A valine ringed by binder side chains lay at the heart of the site on this target, an mRNA interferase from the Parcubacteria group. The binder was a nanobody. All structures and mutation effects described here were computed by prediction rather than measured.

Target: MKKYDIVIANLNPVRGAVKSGIRPCLVVQNNRSNESLMQTVVVIPLTTVSRGTYFAMPITKSKRNGLKESCSLELAQVRAVDRSQIGKTIGNLDESFRTELRQKLVHLFDINDEF

Starting nanobody: QVQLVESGGGLAQAGGSLRLSCAASGRTSSDIYSAWFRQPPGKEREFVAAGFSSGTGTYYADSVKGRFTISRDNAKNTVYLQMNSLKPEDTAVYYCAAVYESEDSTFDLDEYWGQGTQVTVSS

Backbone model:
Amino acid sequence: MKKYDIVIANLNPVRGAVKSGIRPCLVVQNNRSNESLMQTVVVIPLTTVSRGTYFAMPITKSKRNGLKESCSLELAQVRAVDRSQIGKTIGNLDESFRTELRQKLVHLFDINDEF
Amino acid sequence: QVQLVESGGGLAQAGGSLRLSCAASGRTSSDIYSAWFRQPPGKEREFVAAGFSSGTGTYYADSVKGRFTISRDNAKNTVYLQMNSLKPEDTAVYYCAAVYESEDSTFDLDEYWGQGTQVTVSS
């Protein structure tokens, strides 16, 4: 898998409601780490129910991203998952969203004020 | 509608092996994710193993890791649980579950369960 891939993942694989943890997620981890022996992958989940905040990015479906409906990328729900929780790649994030994503991640993590 | 039918259960001795099968019928499309759960006598149902149909993303409960293996034959719409080095603690009703995506939604998933198969491990 590569940065900007949209993958199907199970965020809660041990839950008795098997389907409840399965959803598309965006890989935001750099490719050096993705190609390494690192066991975790940093992902951002997609959802059909937006929180409507600055950190909720609307994503329209496309052939490139493989989504079957428009949804919301919920940046504030970024998390690490085990590689064993990741299934197939369904697509890749369209380039038109990547500038906004980068800007919002800088704000979420407050990167420019730390030394 | 999807029907899941487990088979391959029965009586085994400690240290032995069994292979459970979960055959799906009623759909032409395959599942995207399958899981095995078990319910020991007098206990709640607990997770055993799961995997995506792609063969990536397999996951095991700690109590069975290294002893049990989930696999599949997509041509037969069948998911397997190979159970090796059986222990009396593995005695339970084993259930399979399968998750299917809908044609028009990545988020609206359908979940089906089998009726279960008894596995009994004697010392």
């Amino acid at each position: 898998m590569k940065k900007y891939d949209i993958v199907i993942a199970n965020l809660n694989p041990v839950r008795g409601a098997v389907k409840s943890g399965i959803r598309p997620c965006l890989v935001v981890q750099n490719n050096r780490s993705n190609e390494s022996l690192m066991q975790t992958v940093v992902v951002i989940p997609l959802t059909t129910v937006s929180r409507g905040t600055y950190f909720a990015m609307p994503i329209t479906k496309s052939k490139r991203n493989g989504l079957k409906e428009s949804c919301s990328l919920e940046l504030a729900q970024v998390r690490a998952v085990d590689r064993s929780q990741i299934g197939k790649t369904i697509g890749n994030l369209d380039e038109s969203f990547r500038t906004e994503l980068r800007q919002k991640l800088v704000h979420l993590f407050d990167i420019n004020d730390e030394f | 509608q999807v029907q899941l039918v487990e088979s391959g259960g029965g009586l085994a001795q400690a240290g032995g092996s069994l292979r459970l099968s979960c055959a799906a019928s009623g759909r032409t499309s395959s599942d995207i994710y399958s899981a095995w759960f078990r319910q020991p006598p007098g206990k709640e149902r607990e997770f055993v193993a799961a995997g995506f149909s792609s063969g990536t993303g397999t996951y095991y409960a700690d109590s069975v890791k290294g002893r049990f293996t989930i696999s599949r034959d997509n041509a037969k719409n069948t998911v397997y649980l190979q159970m090796n080095s059986l222990k009396p603690e593995d005695t339970a009703v084993y259930y399979c579950a399968a998750v299917y995506e809908s044609e028009d939604s990545t988020f609206d998933l359908d979940e089906y369960w089998g009726q279960g198969t008894q596995v009994t491990v004697s010392s």

Each step mutated the parent, meaning the best nanobody so far. Numbering runs sequentially along each chain and follows no antibody scheme.

## Step 1: T106A

T106 in CDR3 rested against target P24 and hydrogen-bonded with target K68 and E69. With T106A, the design was predicted to rank far below the parent as a binder. Alanine only grazed those residues, suggesting that threonine's bulk and its hydroxyl bond to the K68 backbone had anchored the loop.

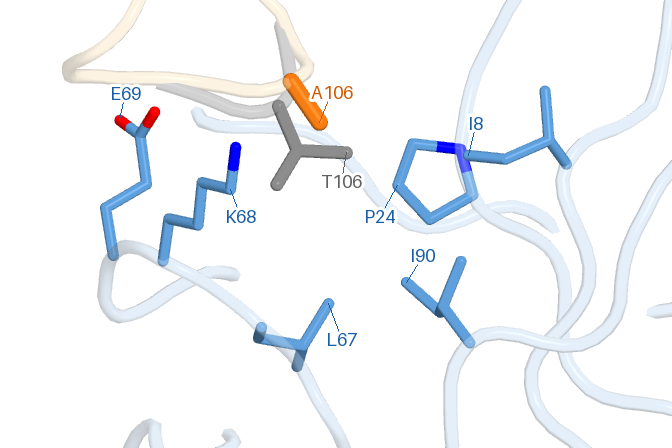
T106A near target P24, K68 and E69, with the old side chain gray, the new one orange and target residues blue. The close-ups each come from a single predicted structure, whose polar contacts are dashed; a bond that most other predictions lack is treated as absent in the text.

## Step 2: Y33H

Y33 in CDR1 hydrogen-bonded to target N10 and lay against N10, V18 and I22. In the predictions, Y33H appeared to compromise binding. Histidine kept only the I22 contact, probably because its shorter side chain could not span this patch.

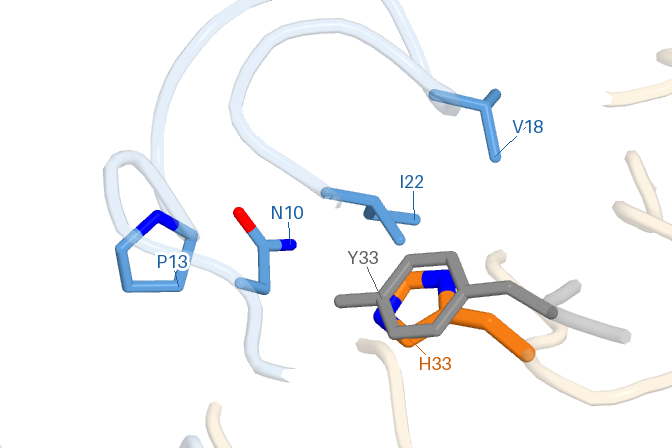
Y33H with target N10, V18 and I22.

## Step 3: F107V

F107 in CDR3 nestled among target P24, L46, T47, T48, E69 and C71. The F107V variant's modelled affinity seemed lower than the parent's. Valine reached only P24 and T48, likely leaving much of the pocket empty.

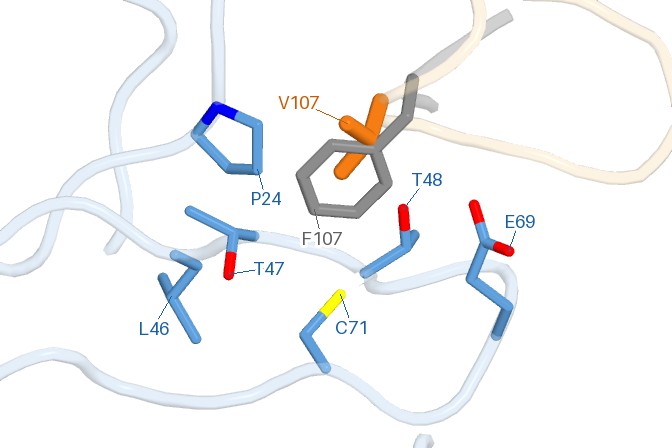
F107V among target P24, L46, T47, T48 and C71.

## Step 4: F107I

Isoleucine next replaced the same ring between target P24 and L46 to T48. Weaker binding was computed for F107I. It touched target P24, T47, T48 and C71 but missed L46 and E69, so hydrophobicity alone apparently could not replace a broad, flat ring.

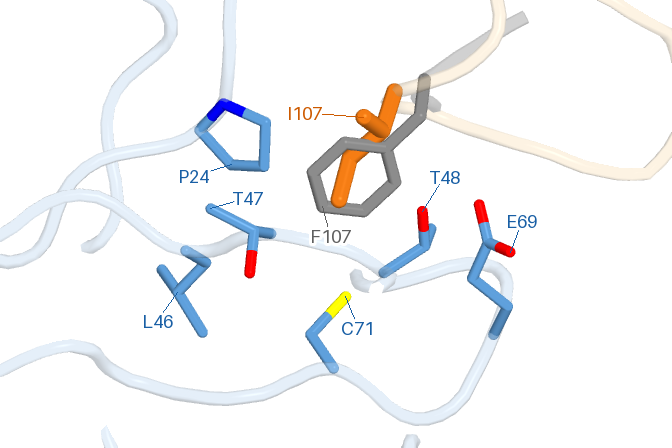
F107I among target P24, T47, T48 and C71.

## Step 5: D104E

D104 in CDR3 only brushed target K68 and E69. With D104E, the design was expected to bind about as well as the parent, which was retained. Glutamate stayed just as peripheral, presumably offering the same charge without a new partner.

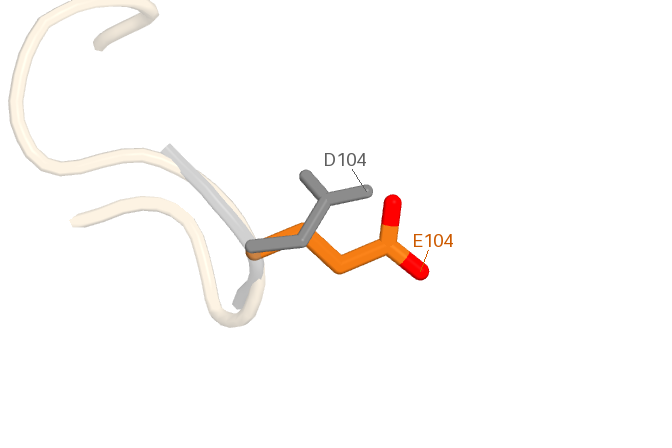
D104E, with no target residue near enough to draw.

## Step 6: F52G

F52 in CDR2 covered target I8, A9, N10, I86 and G87. As modelled, F52G appeared to compromise binding severely. The nanobody could no longer be placed reliably on the target. Glycine probably left this largely nonpolar surface uncovered and may also have loosened the loop.

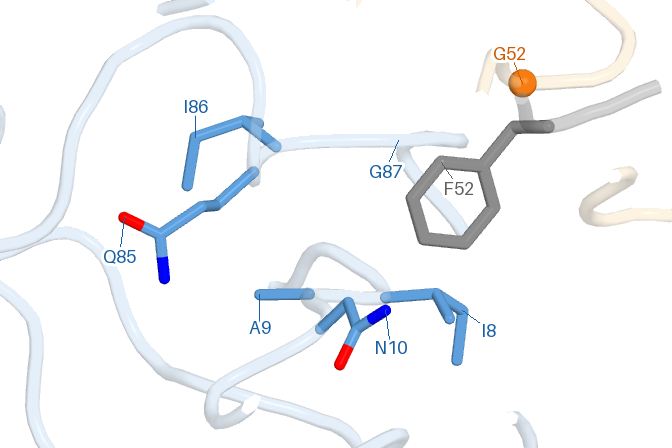
F52G beside target I8, A9, N10, I86 and G87.

## Step 7: T58H

T58 in CDR2 made glancing contact with target S84. The T58H variant's predicted affinity seemed about the same as the parent's, and it was not kept. Histidine found no stable partner. The binder's Y59 traded target V14 for S84 and Q85, perhaps an even exchange.

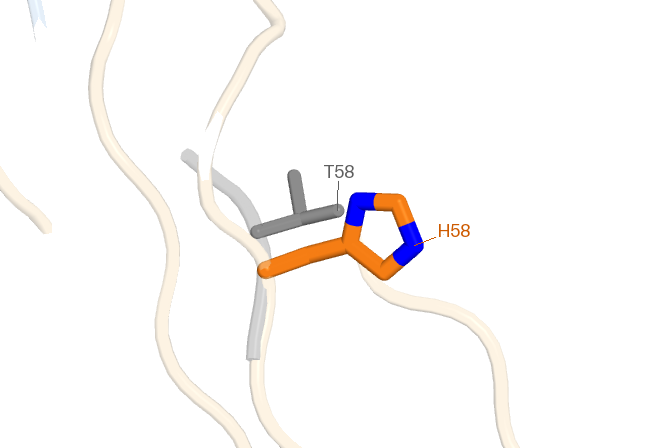
T58H, with no target residue in drawing range.

## Step 8: E101S

E101 in CDR3 formed a salt bridge with target K68. Tighter binding was computed for E101S, which became the parent. Serine made no lasting target contact, so the contacts did not explain the gain. One possibility is that the bridge had not repaid the cost of immobilizing and partly desolvating two flexible, charged side chains.

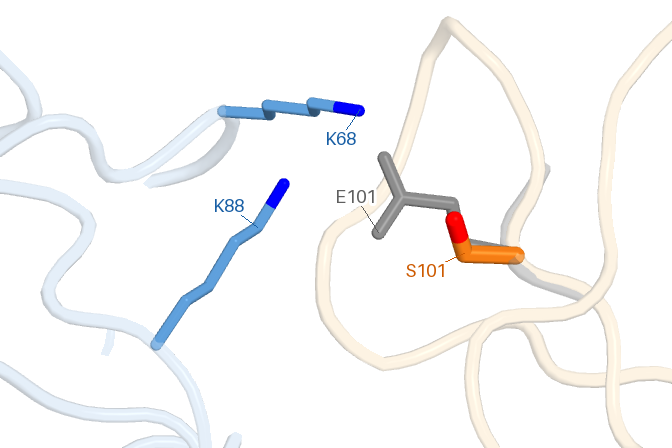
E101S with target K68 and K88.

## Step 9: F107L

In the new parent, F107 still contacted target P24, L46, T47, T48, E69 and C71. With F107L, the design ranked below that parent in predicted binding. Leucine picked up target R23 but lost L46, E69 and C71, again suggesting that a branched side chain fitted less well than the ring.

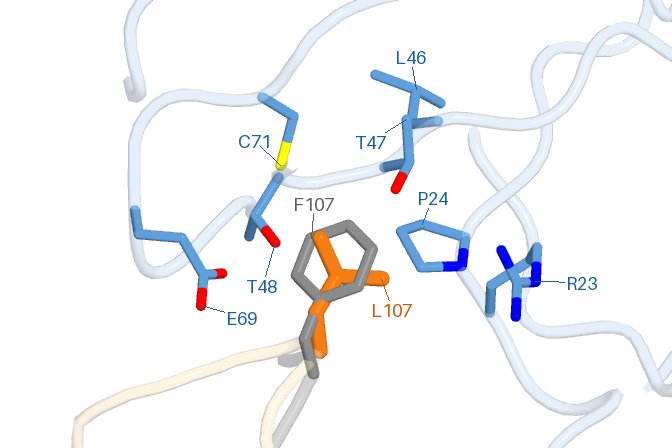
F107L among target R23, P24, L46, T47, T48 and C71.

## Step 10: S105N

S105 in CDR3 hydrogen-bonded to target E69. In the calculations, S105N appeared to weaken binding sharply. Asparagine still bonded to E69 and also leaned against it, leaving the loss unexplained by contacts. The larger side chain may have suited the loop's shape poorly.

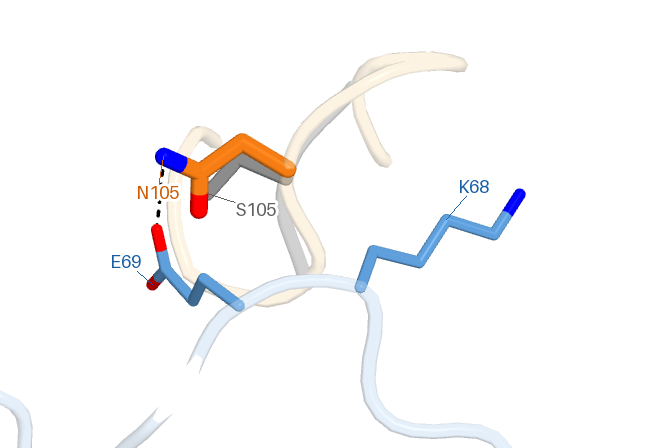
S105N beside target K68 and E69.

## Step 11: Y59T

Y59 in CDR2 lay against target P13, V14 and Q85. The Y59T variant's computed affinity seemed level with the parent's, and tyrosine stayed. Threonine retained only P13, implying that the ring's other contacts contributed little.

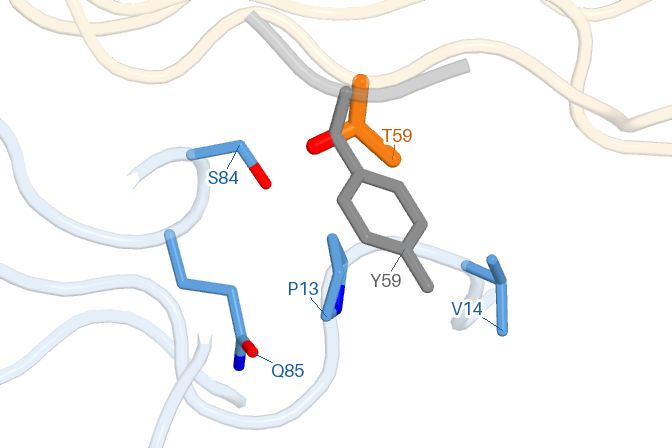
Y59T with target P13, V14, S84 and Q85.

## Step 12: E111F

E111 in CDR3 ran along target A17, V18 and K19, hydrogen-bonding to the backbone of the last two. Much weaker binding was computed for E111F. Phenylalanine touched only K19, and framework residues F37 and F47 lost contacts along target P13 to R15. A carboxylate can accept hydrogen bonds from backbone amides, a role the ring presumably could not fill.

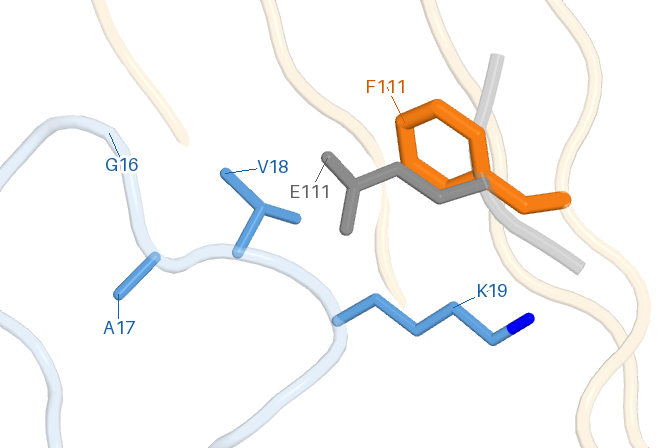
E111F along target G16, A17, V18 and K19.

## Step 13: I32Y

I32 in CDR1 scarcely reached target I22. With I32Y, the design was predicted to rank below the parent as a binder. Tyrosine met target I8 and K88, while the binder's F52 lost I8 and its F47 lost target P13. The new ring may have gained its contacts by unsettling more useful ones.

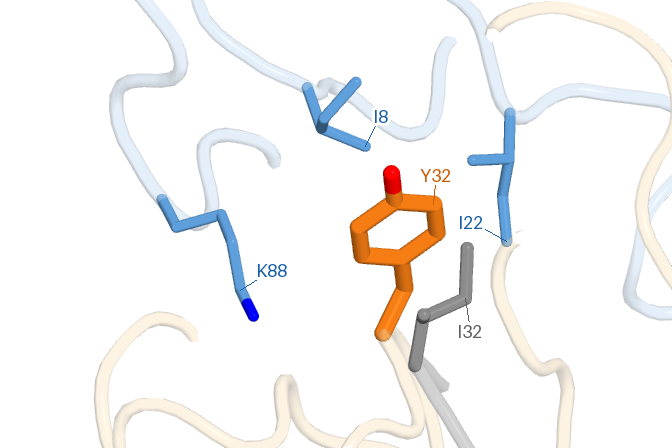
I32Y near target I8, I22 and K88.

## Step 14: T56V

T56 in CDR2 skimmed target I86, G87 and K88. By prediction, T56V appeared neutral, and the parent stood. Valine, similar in shape to threonine, settled against G87, apparently too small a change to matter.

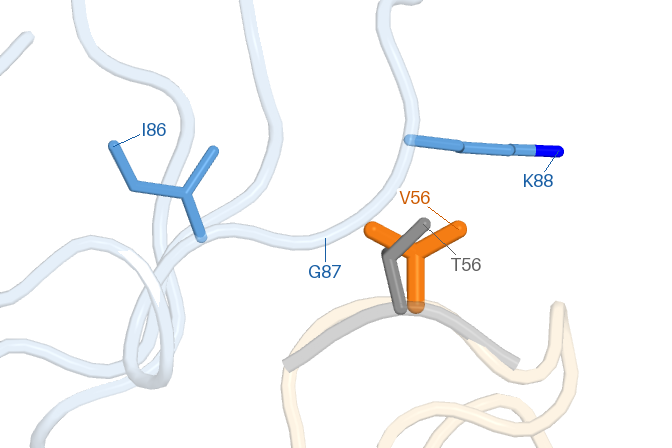
T56V beside target I86, G87 and K88.

## Step 15: Y33K

Lysine replaced the tyrosine that bonded to target N10 and covered V18 and I22. The Y33K variant's expected affinity was far lower than the parent's. No dependable binding arrangement emerged. A flexible, charged chain was probably a poor substitute for a rigid ring over these hydrophobic residues.

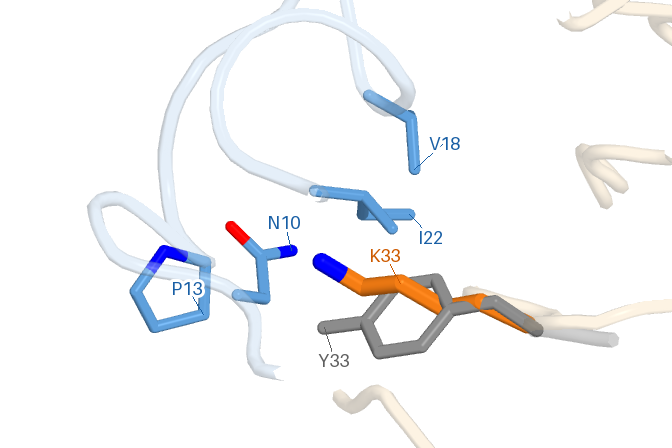
Y33K laid onto the earlier design's pose, with target N10, V18 and I22.

## Step 16: S102A

S102 in CDR3 bonded through its backbone to target K68. Essentially unaltered binding was computed for S102A, which was not carried forward. Alanine had no persistent contact, but the backbone of the binder's E103 took up a bond to K68, possibly compensating.

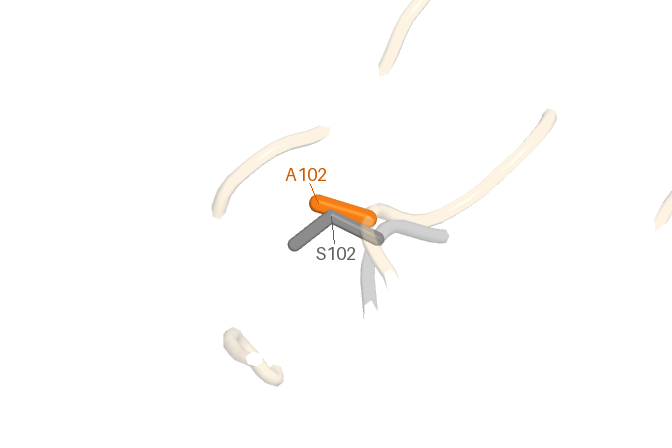
S102A, with no target residue close enough to show.

## Step 17: T58D

Aspartate replaced the CDR2 threonine that lightly touched target S84. With T58D, the design was predicted to rank above the parent as a binder, and it took the parent's place. Aspartate still only grazed S84, but the binder's F37 gained target V14, and its F52 gained target I22 and Q85. The benefit may have come indirectly, through a subtle reseating that histidine had not produced.

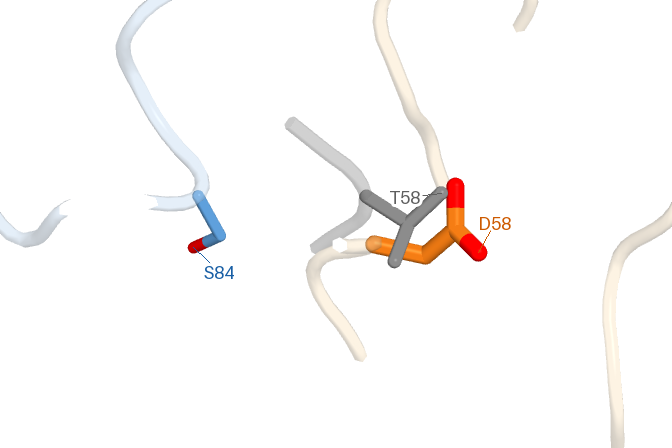
T58D near target S84.

## Step 18: F107G

F107 now sat among target R23, P24, L46, T47, T48, E69 and C71. In the modelling, F107G appeared to compromise binding greatly. The nanobody's placement became uncertain, consistent with the removal of an anchor that the aliphatic side chains had partly preserved.

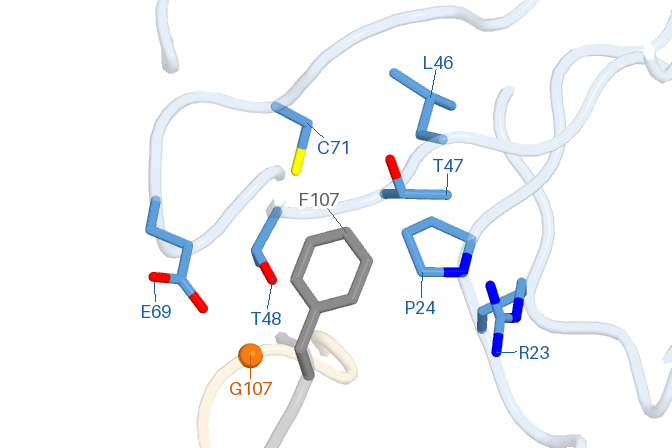
F107G among target R23, P24, L46, T47, T48 and C71.

## The resulting design

The best design overall was E101S/T58D. It was predicted to bind better than the starting nanobody, and its interface was modelled with confidence.

Final nanobody: QVQLVESGGGLAQAGGSLRLSCAASGRTSSDIYSAWFRQPPGKEREFVAAGFSSGTGDYYADSVKGRFTISRDNAKNTVYLQMNSLKPEDTAVYYCAAVYSSEDSTFDLDEYWGQGTQVTVSS

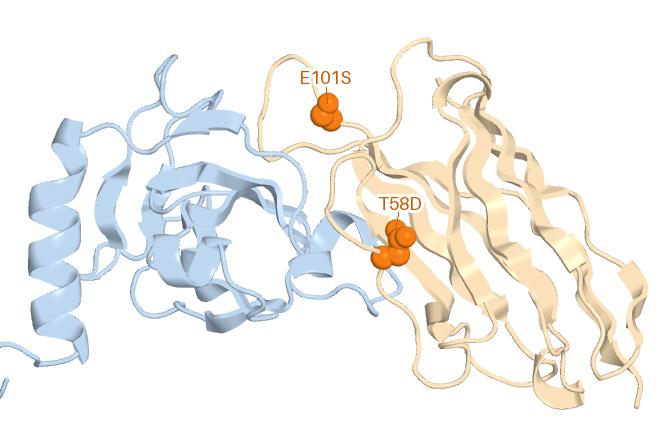
The final complex, with the target pale blue, the binder pale orange and the E101S/T58D side chains as orange spheres.

The predictions favored aromatic side chains at three binder positions: Y33 across target N10, V18 and I22, F52 over target I8 and I86, and F107 in the pocket around target P24 and L46. They also favored specific polar residues, with S105 and T106 against the target's K68 and E69 loop, and E111 at the backbone of target V18 and K19. The binder's A35, F37, V99 and W113 surrounded that central valine, V18, but were never varied.

The predicted gains came at the margins, from serine at binder position 101 and aspartate at 58, while positions 56, 59, 102 and 104 tolerated the mutations tried. The predictions argued against replacing the three aromatic anchors with smaller or charged residues, trimming T106, enlarging I32 or S105, or exchanging the carboxylate of E111 for a hydrophobic ring.